The target is a bacterial transposase IS200-like domain-containing protein: MARPLRIQHEGAFYHVTSRGNERKRIFFSKADYDRFKTYLEEAREKYAYRLHCYVLMPNHYHLLIETPGGNLSKVMHYINGSYTNYINRRKGRTGHLFQYPWGQPLT

The starting binder was a nanobody of 116 residues, numbered here sequentially along the chain: QVQLVESGGGLVRTGGSLRLSCAASGSISSIYLMKWYRQAPGLQREWIATITFKGRVIYASSVEGRFTGSRENEETVYLYLNNLEPEDTAVYYCEVTDLVRDENYWGQGTQVTVSS

Folding the sequences together gives this model.
Amino acid sequence: MARPLRIQHEGAFYHVTSRGNERKRIFFSKADYDRFKTYLEEAREKYAYRLHCYVLMPNHYHLLIETPGGNLSKVMHYINGSYTNYINRRKGRTGHLFQYPWGQPLT
Amino acid sequence: QVQLVESGGGLVRTGGSLRLSCAASGSISSIYLMKWYRQAPGLQREWIATITFKGRVIYASSVEGRFTGSRENEETVYLYLNNLEPEDTAVYYCEVTDLVRDENYWGQGTQVTVSS
């Protein structure tokens, strides 16, 4: 395996904000919040990030996340992509659920 | 509508210490992040520390071990600057993000000047 990109691990802290398109709701029931948390855990296992805190609100969420491997894009693509697919199937939707871009680095 | 006031900056000799404070007033939710940044002339604004709504503090590596953040109460946080060097000379800002309202606010900054 090629060695991961060499990055400054301490500088890999991010305050991620993700918001529904047109400020529309992204969480509609407790089941939706729980499903999102499952994707957070799956992403953590795949990418080894650390989650320092998070807030899930009906139309947006915040993560304070540390990605030592410098792979925030992959982490967020997994989380938002998986949740969008779930909601689209559940609600009979197509297209994007979240505004782009989904985050701002602290560093 | 939130107003932030930083204080505690000043002129200090190398090796000295200062305590900065950031006080928020106005209507913020109880779920927020307070962050400290600094900006030296001609440089990008640098993140220093985040104090979470649960009181946990996360530091940038450039200041870990020398700077200590703490939360006094719901509206006020401190940043203790120890073992200051000339390179720490900057305007220090606090920023609050209201996580419920998804809004952020900046203070005006407080100048820290470290002399030899």

The site lay on target strands bearing F13, H15, T17, H52, C53, Y54, V55, M57, H60, H62, L64 and R19, with R23, L106 and T107 in loops. The nanobody met it with all three CDRs and framework residue W47. All structures and changes in binding described here were computed, and none was checked by measurement.

The first step was I58->M in CDR2, where the isoleucine lay against target F13, H52 and L64. Predicted affinity was essentially unchanged, and the mutation was not kept. Methionine reached the same residues, suggesting that either hydrophobic side chain suited this patch, although binder V100 lost contact with target M57.

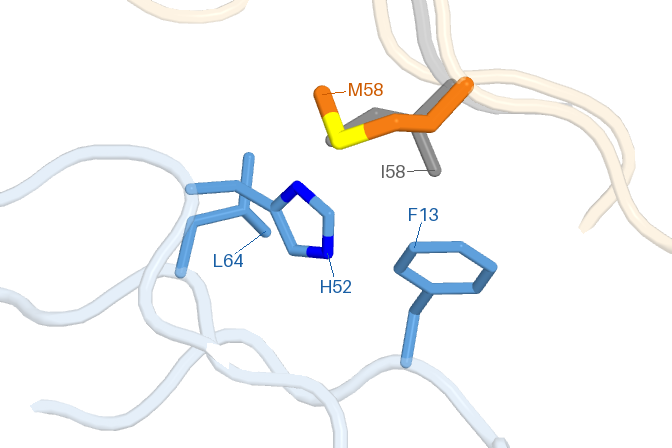
I58->M beside target F13, H52 and L64, with the old side chain gray, the new one orange and target residues blue. In every panel, a dashed line is a polar contact in that particular model; the text goes by what most predictions agree on, which may be fewer bonds.

The next step combined I58->M with I31->K in CDR1 and V100->I in CDR3. I31 had grazed target V55, and V100 had rested on target M57. The combination was predicted to strengthen binding and became the best design so far. K31 lay against V55, M58 retained target F13 and L64, and I100 kept M57 while adding a backbone hydrogen bond to target H60. Since I58->M alone had been neutral, the gain probably involved one or both of the other mutations.

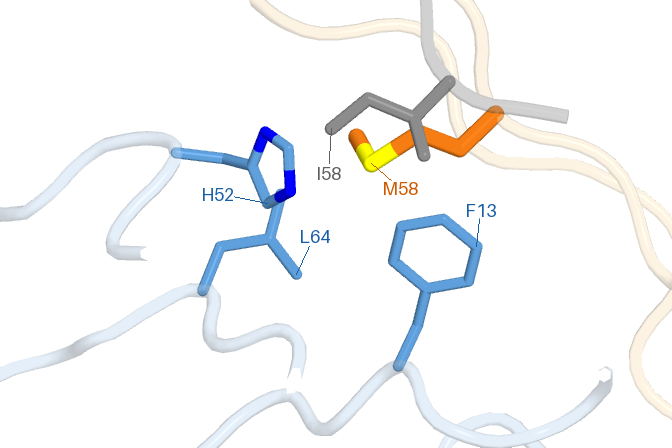
I58->M with target F13, H52 and L64.

L33->D and D102->Q followed. In CDR1, L33 touched target H15; in CDR3, D102 formed salt bridges with target R19 and R23, contacted H60 and hydrogen-bonded to H62. Predicted affinity was much lower, and both were discarded. The variant could not be placed reliably on the target. Charging a hydrophobic contact and neutralizing an arginine partner were both plausible causes.

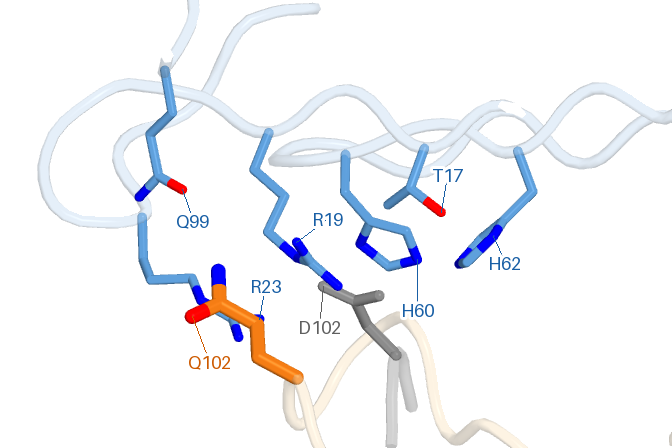
D102->Q on the earlier pose, near target R19, R23, H60 and H62.

T97->D altered a CDR3 threonine that also lay against target H15. It was predicted to destabilize the complex greatly and was dropped. The aspartate hydrogen-bonded to H15, and binder L99 gained a backbone bond to target H62, but binder R56 lost its bond to target H52. The new bonds may not have repaid the cost of stripping water from a carboxylate.

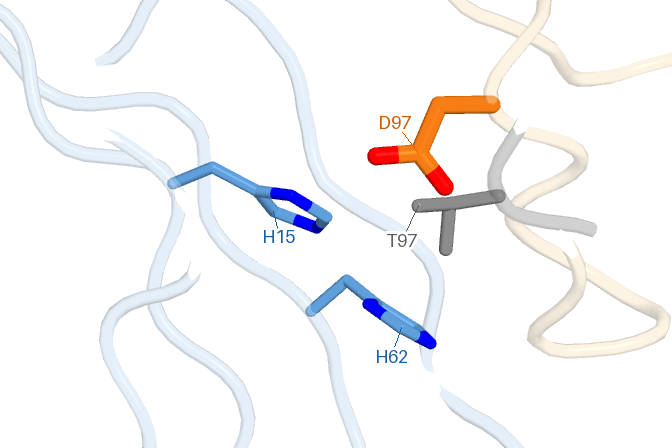
T97->D with target H15 and H62.

The fifth step made T52->I, L99->D and I100->V. T52 in CDR2 had only brushed target L64, and I100 sat on target M57. L99 in CDR3 covered target V55 and H62, with a backbone hydrogen bond to H60. The set was predicted to weaken binding sharply and was rejected. No dependable pose emerged. Valine had served at position 100 originally, so a charge beside V55 was a likelier culprit, though T52->I could have contributed.

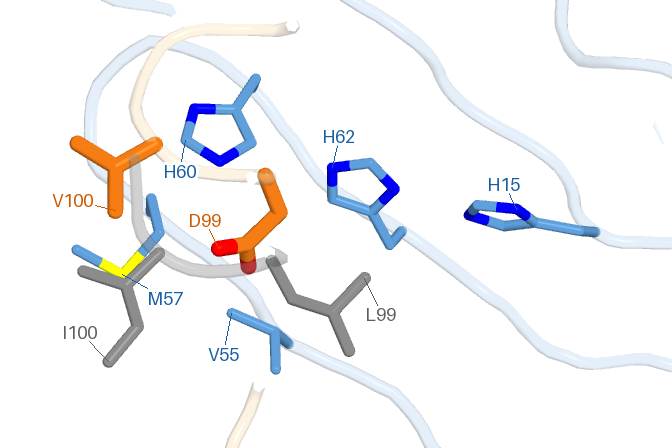
L99->D and I100->V on the earlier pose, near target V55, M57, H60 and H62.

Next, I100->L reshaped the side chain on target M57, while D102->H replaced the partner of target R19 and R23. Predicted affinity fell steeply, and neither was retained. The binding geometry was uncertain, but a largely neutral histidine would be a poor substitute for aspartate beside arginines.

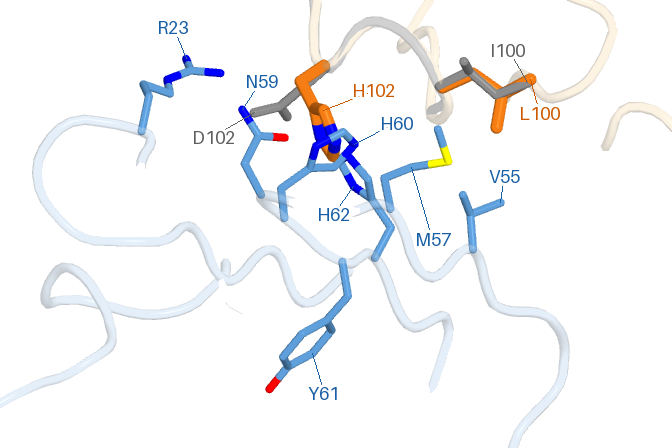
D102->H and I100->L on the earlier pose, near target R23, M57, H60 and H62.

R56->K exchanged a CDR2 arginine that hydrogen-bonded to target H52. Predicted binding stayed about the same, so the arginine remained. Lysine preserved the bond and lay against the histidine, apparently doing the same job.

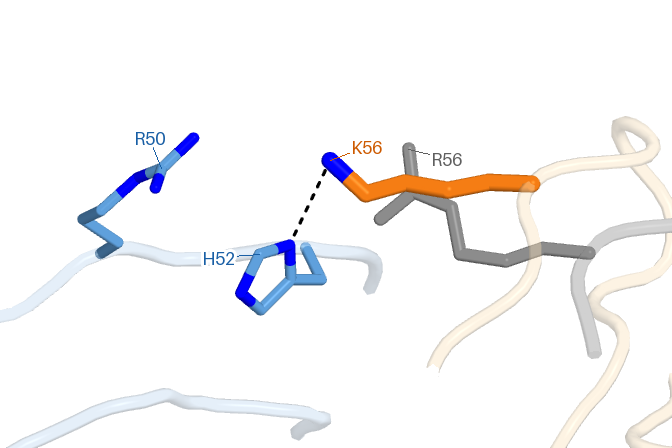
R56->K near target R50 and H52.

The eighth step introduced L33->S, L99->S and D102->Y, at the binder's contacts with target H15, with V55 and H62, and with R19 and R23, respectively. These were predicted to destabilize the complex severely and were set aside. The model offered no trustworthy arrangement. Hydrophobic surface and negative charge had been removed together, so their effects could not be separated.

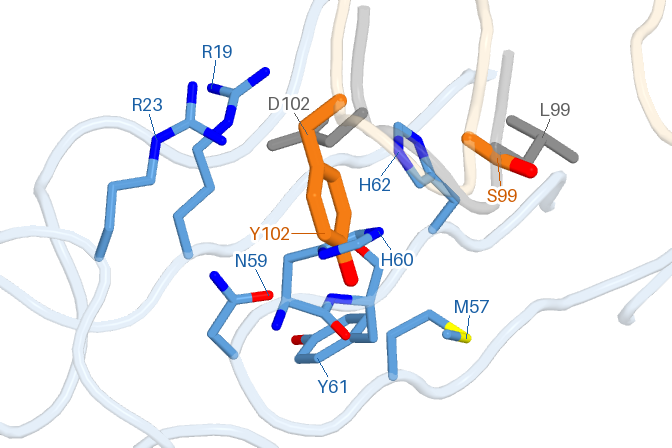
D102->Y and L99->S on the earlier pose, near target R19, R23, H60 and H62.

D102->S then changed only the aspartate that paired with target R19 and R23. Predicted affinity was far lower, and D102 stayed. Serine still touched target H60 and hydrogen-bonded to R19 and H62, and binder L99 gained a backbone bond to H62, but the salt bridges were gone. Neutral hydrogen bonds apparently could not replace the charge, consistent with the earlier glutamine, histidine and tyrosine variants.

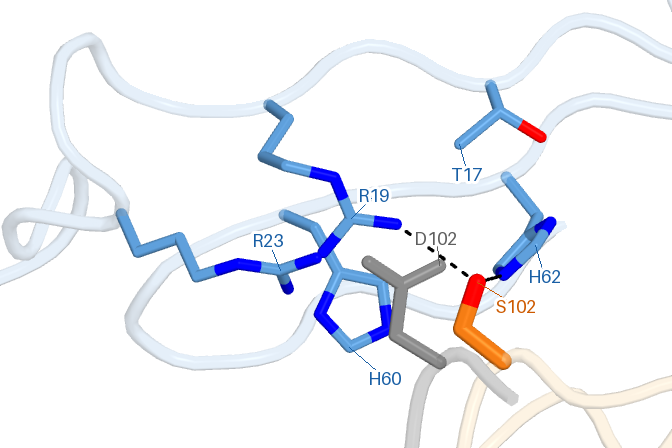
D102->S with target R19, R23, H60 and H62.

K54->N replaced a CDR2 lysine that had no persistent contact with the target. This mutation was predicted to stabilize the complex and joined the best design so far. The asparagine made only glancing contact with target H52 and C53, too little to explain the gain. Removing an unpartnered positive charge may have helped.

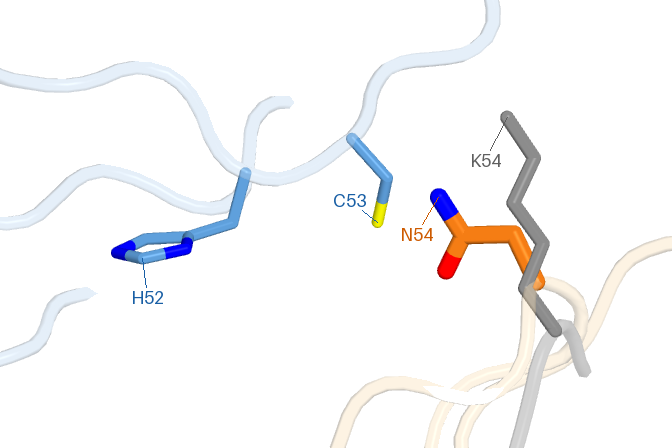
K54->N with target H52 and C53.

The following step made K35->H, F53->W and I100->W. K35 hydrogen-bonded to target H15 and lay against both it and L106, F53 in CDR2 covered target C53 and V55, and I100 met target M57. Together they were predicted to weaken binding greatly and were abandoned. No pose could be assigned with confidence. The tryptophans may have crowded the interface, or histidine may have lacked the reach of lysine.

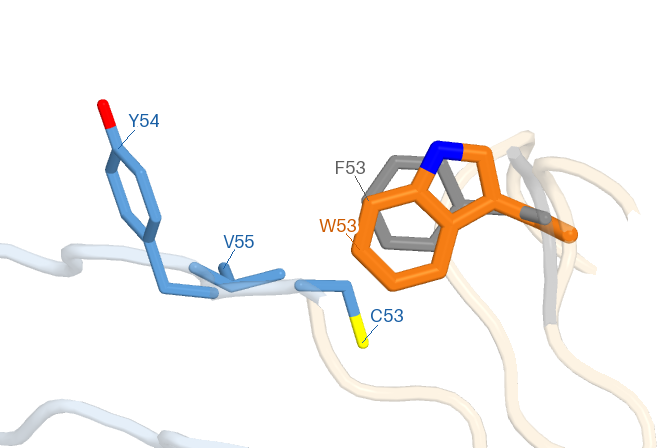
F53->W with target C53, Y54 and V55.

K35->G, L99->R and R101->Q came next. K35 held target H15 and L106, and L99 covered target V55 and H62, whereas R101 in CDR3 had no lasting partner. Predicted affinity dropped markedly, and none was kept. The pose was again unresolved. Glycine removed a contacting side chain and arginine brought charge to a hydrophobic contact, either of which could have been costly.

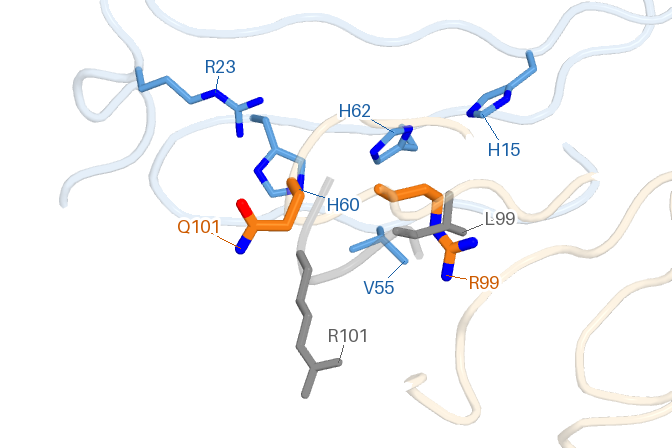
L99->R and R101->Q on the earlier pose, near target V55, H60 and H62.

I100->Y placed an aromatic ring where isoleucine had rested on target M57. It was predicted to destabilize the complex strongly, so isoleucine remained. Tyrosine touched target V55 as well as M57, and the contacts alone did not explain the loss. The position may prefer a compact, beta-branched side chain, which would also fit the leucine and tryptophan variants.

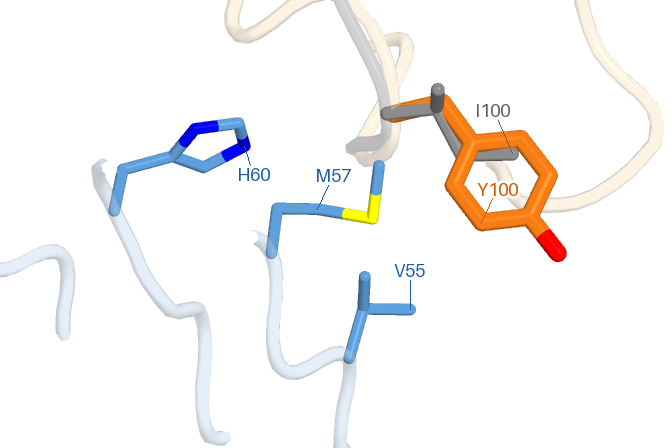
I100->Y with target V55, M57 and H60.

The fourteenth step paired T50->V with R56->K in CDR2. T50 had skimmed target L64 and L106, while R56 lay against target H52 and hydrogen-bonded to it. Predicted affinity was higher, and both were carried forward. V50 settled against L64, and K56 kept the bond to H52. Because R56->K had been neutral in an earlier background, the gain probably came from valine, which replaced a hydroxyl with a methyl group beside a leucine.

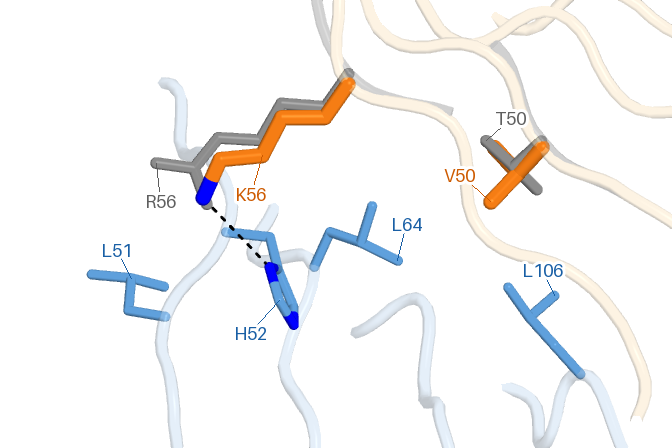
T50->V and R56->K with target H52, L64 and L106.

L33->Y and L99->I then altered the leucines lying on target H15 and on target V55 and H62. The pair was predicted to weaken binding substantially and was rejected. Y33 extended its contacts to target C53 and L64, and I99 kept those of leucine, but binder D102 lost its hydrogen bond to H62. The larger ring or the shifted branching may have disturbed the fit of CDR3.

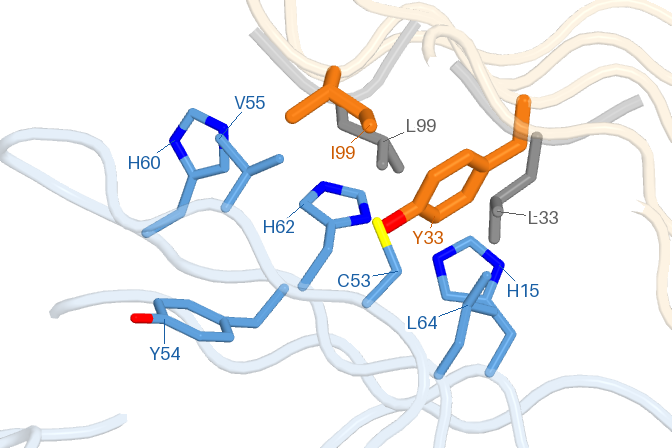
L33->Y and L99->I with target H15, C53, V55, H62 and L64.

K56->L replaced the lysine that hydrogen-bonded to target H52. Predicted affinity was much lower, and lysine was retained. The binder shifted, bringing L56 onto target H15 and L33 onto target L64, while binder K35 and W47 lost target L106 and binder T52 lost target C53. A long hydrogen-bond donor, whether arginine or lysine, seemed to help hold the orientation.

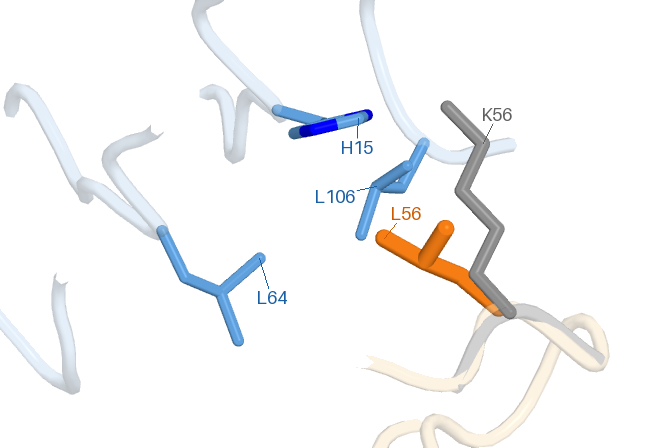
K56->L, with the old binder laid onto the new pose, near target H15, L64 and L106.

The best design overall came from the fourteenth step and carried I31->K, T50->V, K54->N, R56->K, I58->M and V100->I. Its predicted affinity was far higher than at the start, and its interface was modelled confidently, with N54 now hydrogen-bonded to the backbone of target H52.

Its sequence was: QVQLVESGGGLVRTGGSLRLSCAASGSISSKYLMKWYRQAPGLQREWIAVITFNGKVMYASSVEGRFTGSRENEETVYLYLNNLEPEDTAVYYCEVTDLIRDENYWGQGTQVTVSS

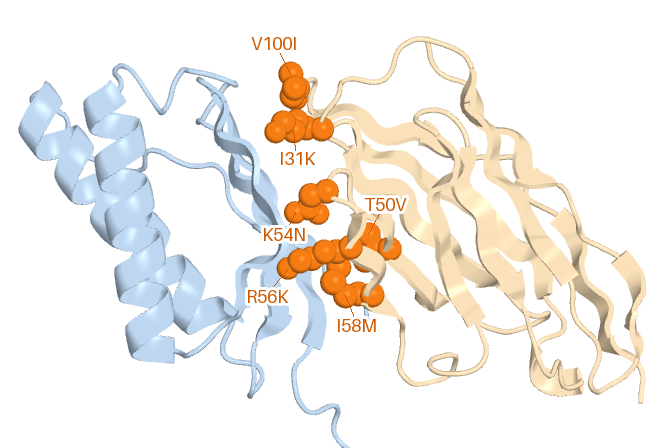
The final complex, with the target pale blue, the binder pale orange and the side chains that differ from the start as orange spheres.

For this target, the predictions favored hydrophobic contacts across the strands, anchored by specific polar interactions. The clearest needs were aspartate at binder position 102, facing target R19 and R23, and lysine or arginine at 56, bonding to target H52. Binder W47, V50 and methionine or isoleucine at 58 covered the patch around target F13 and L64. Binder K31, F53, L99 and I100 covered target V55 and M57, while binder L33, K35 and T97 surrounded target H15, and neutral asparagine was preferred to lysine at 54. The predictions argued against a carboxylate at 97, an aromatic ring at 100 and leucine at 56. Replacements at 33, 35, 53 and 99 also fared poorly, though they were tried only in combinations. Extra contacts were no guarantee of higher predicted affinity, and the favored changes were modest ones that left the polar anchors intact.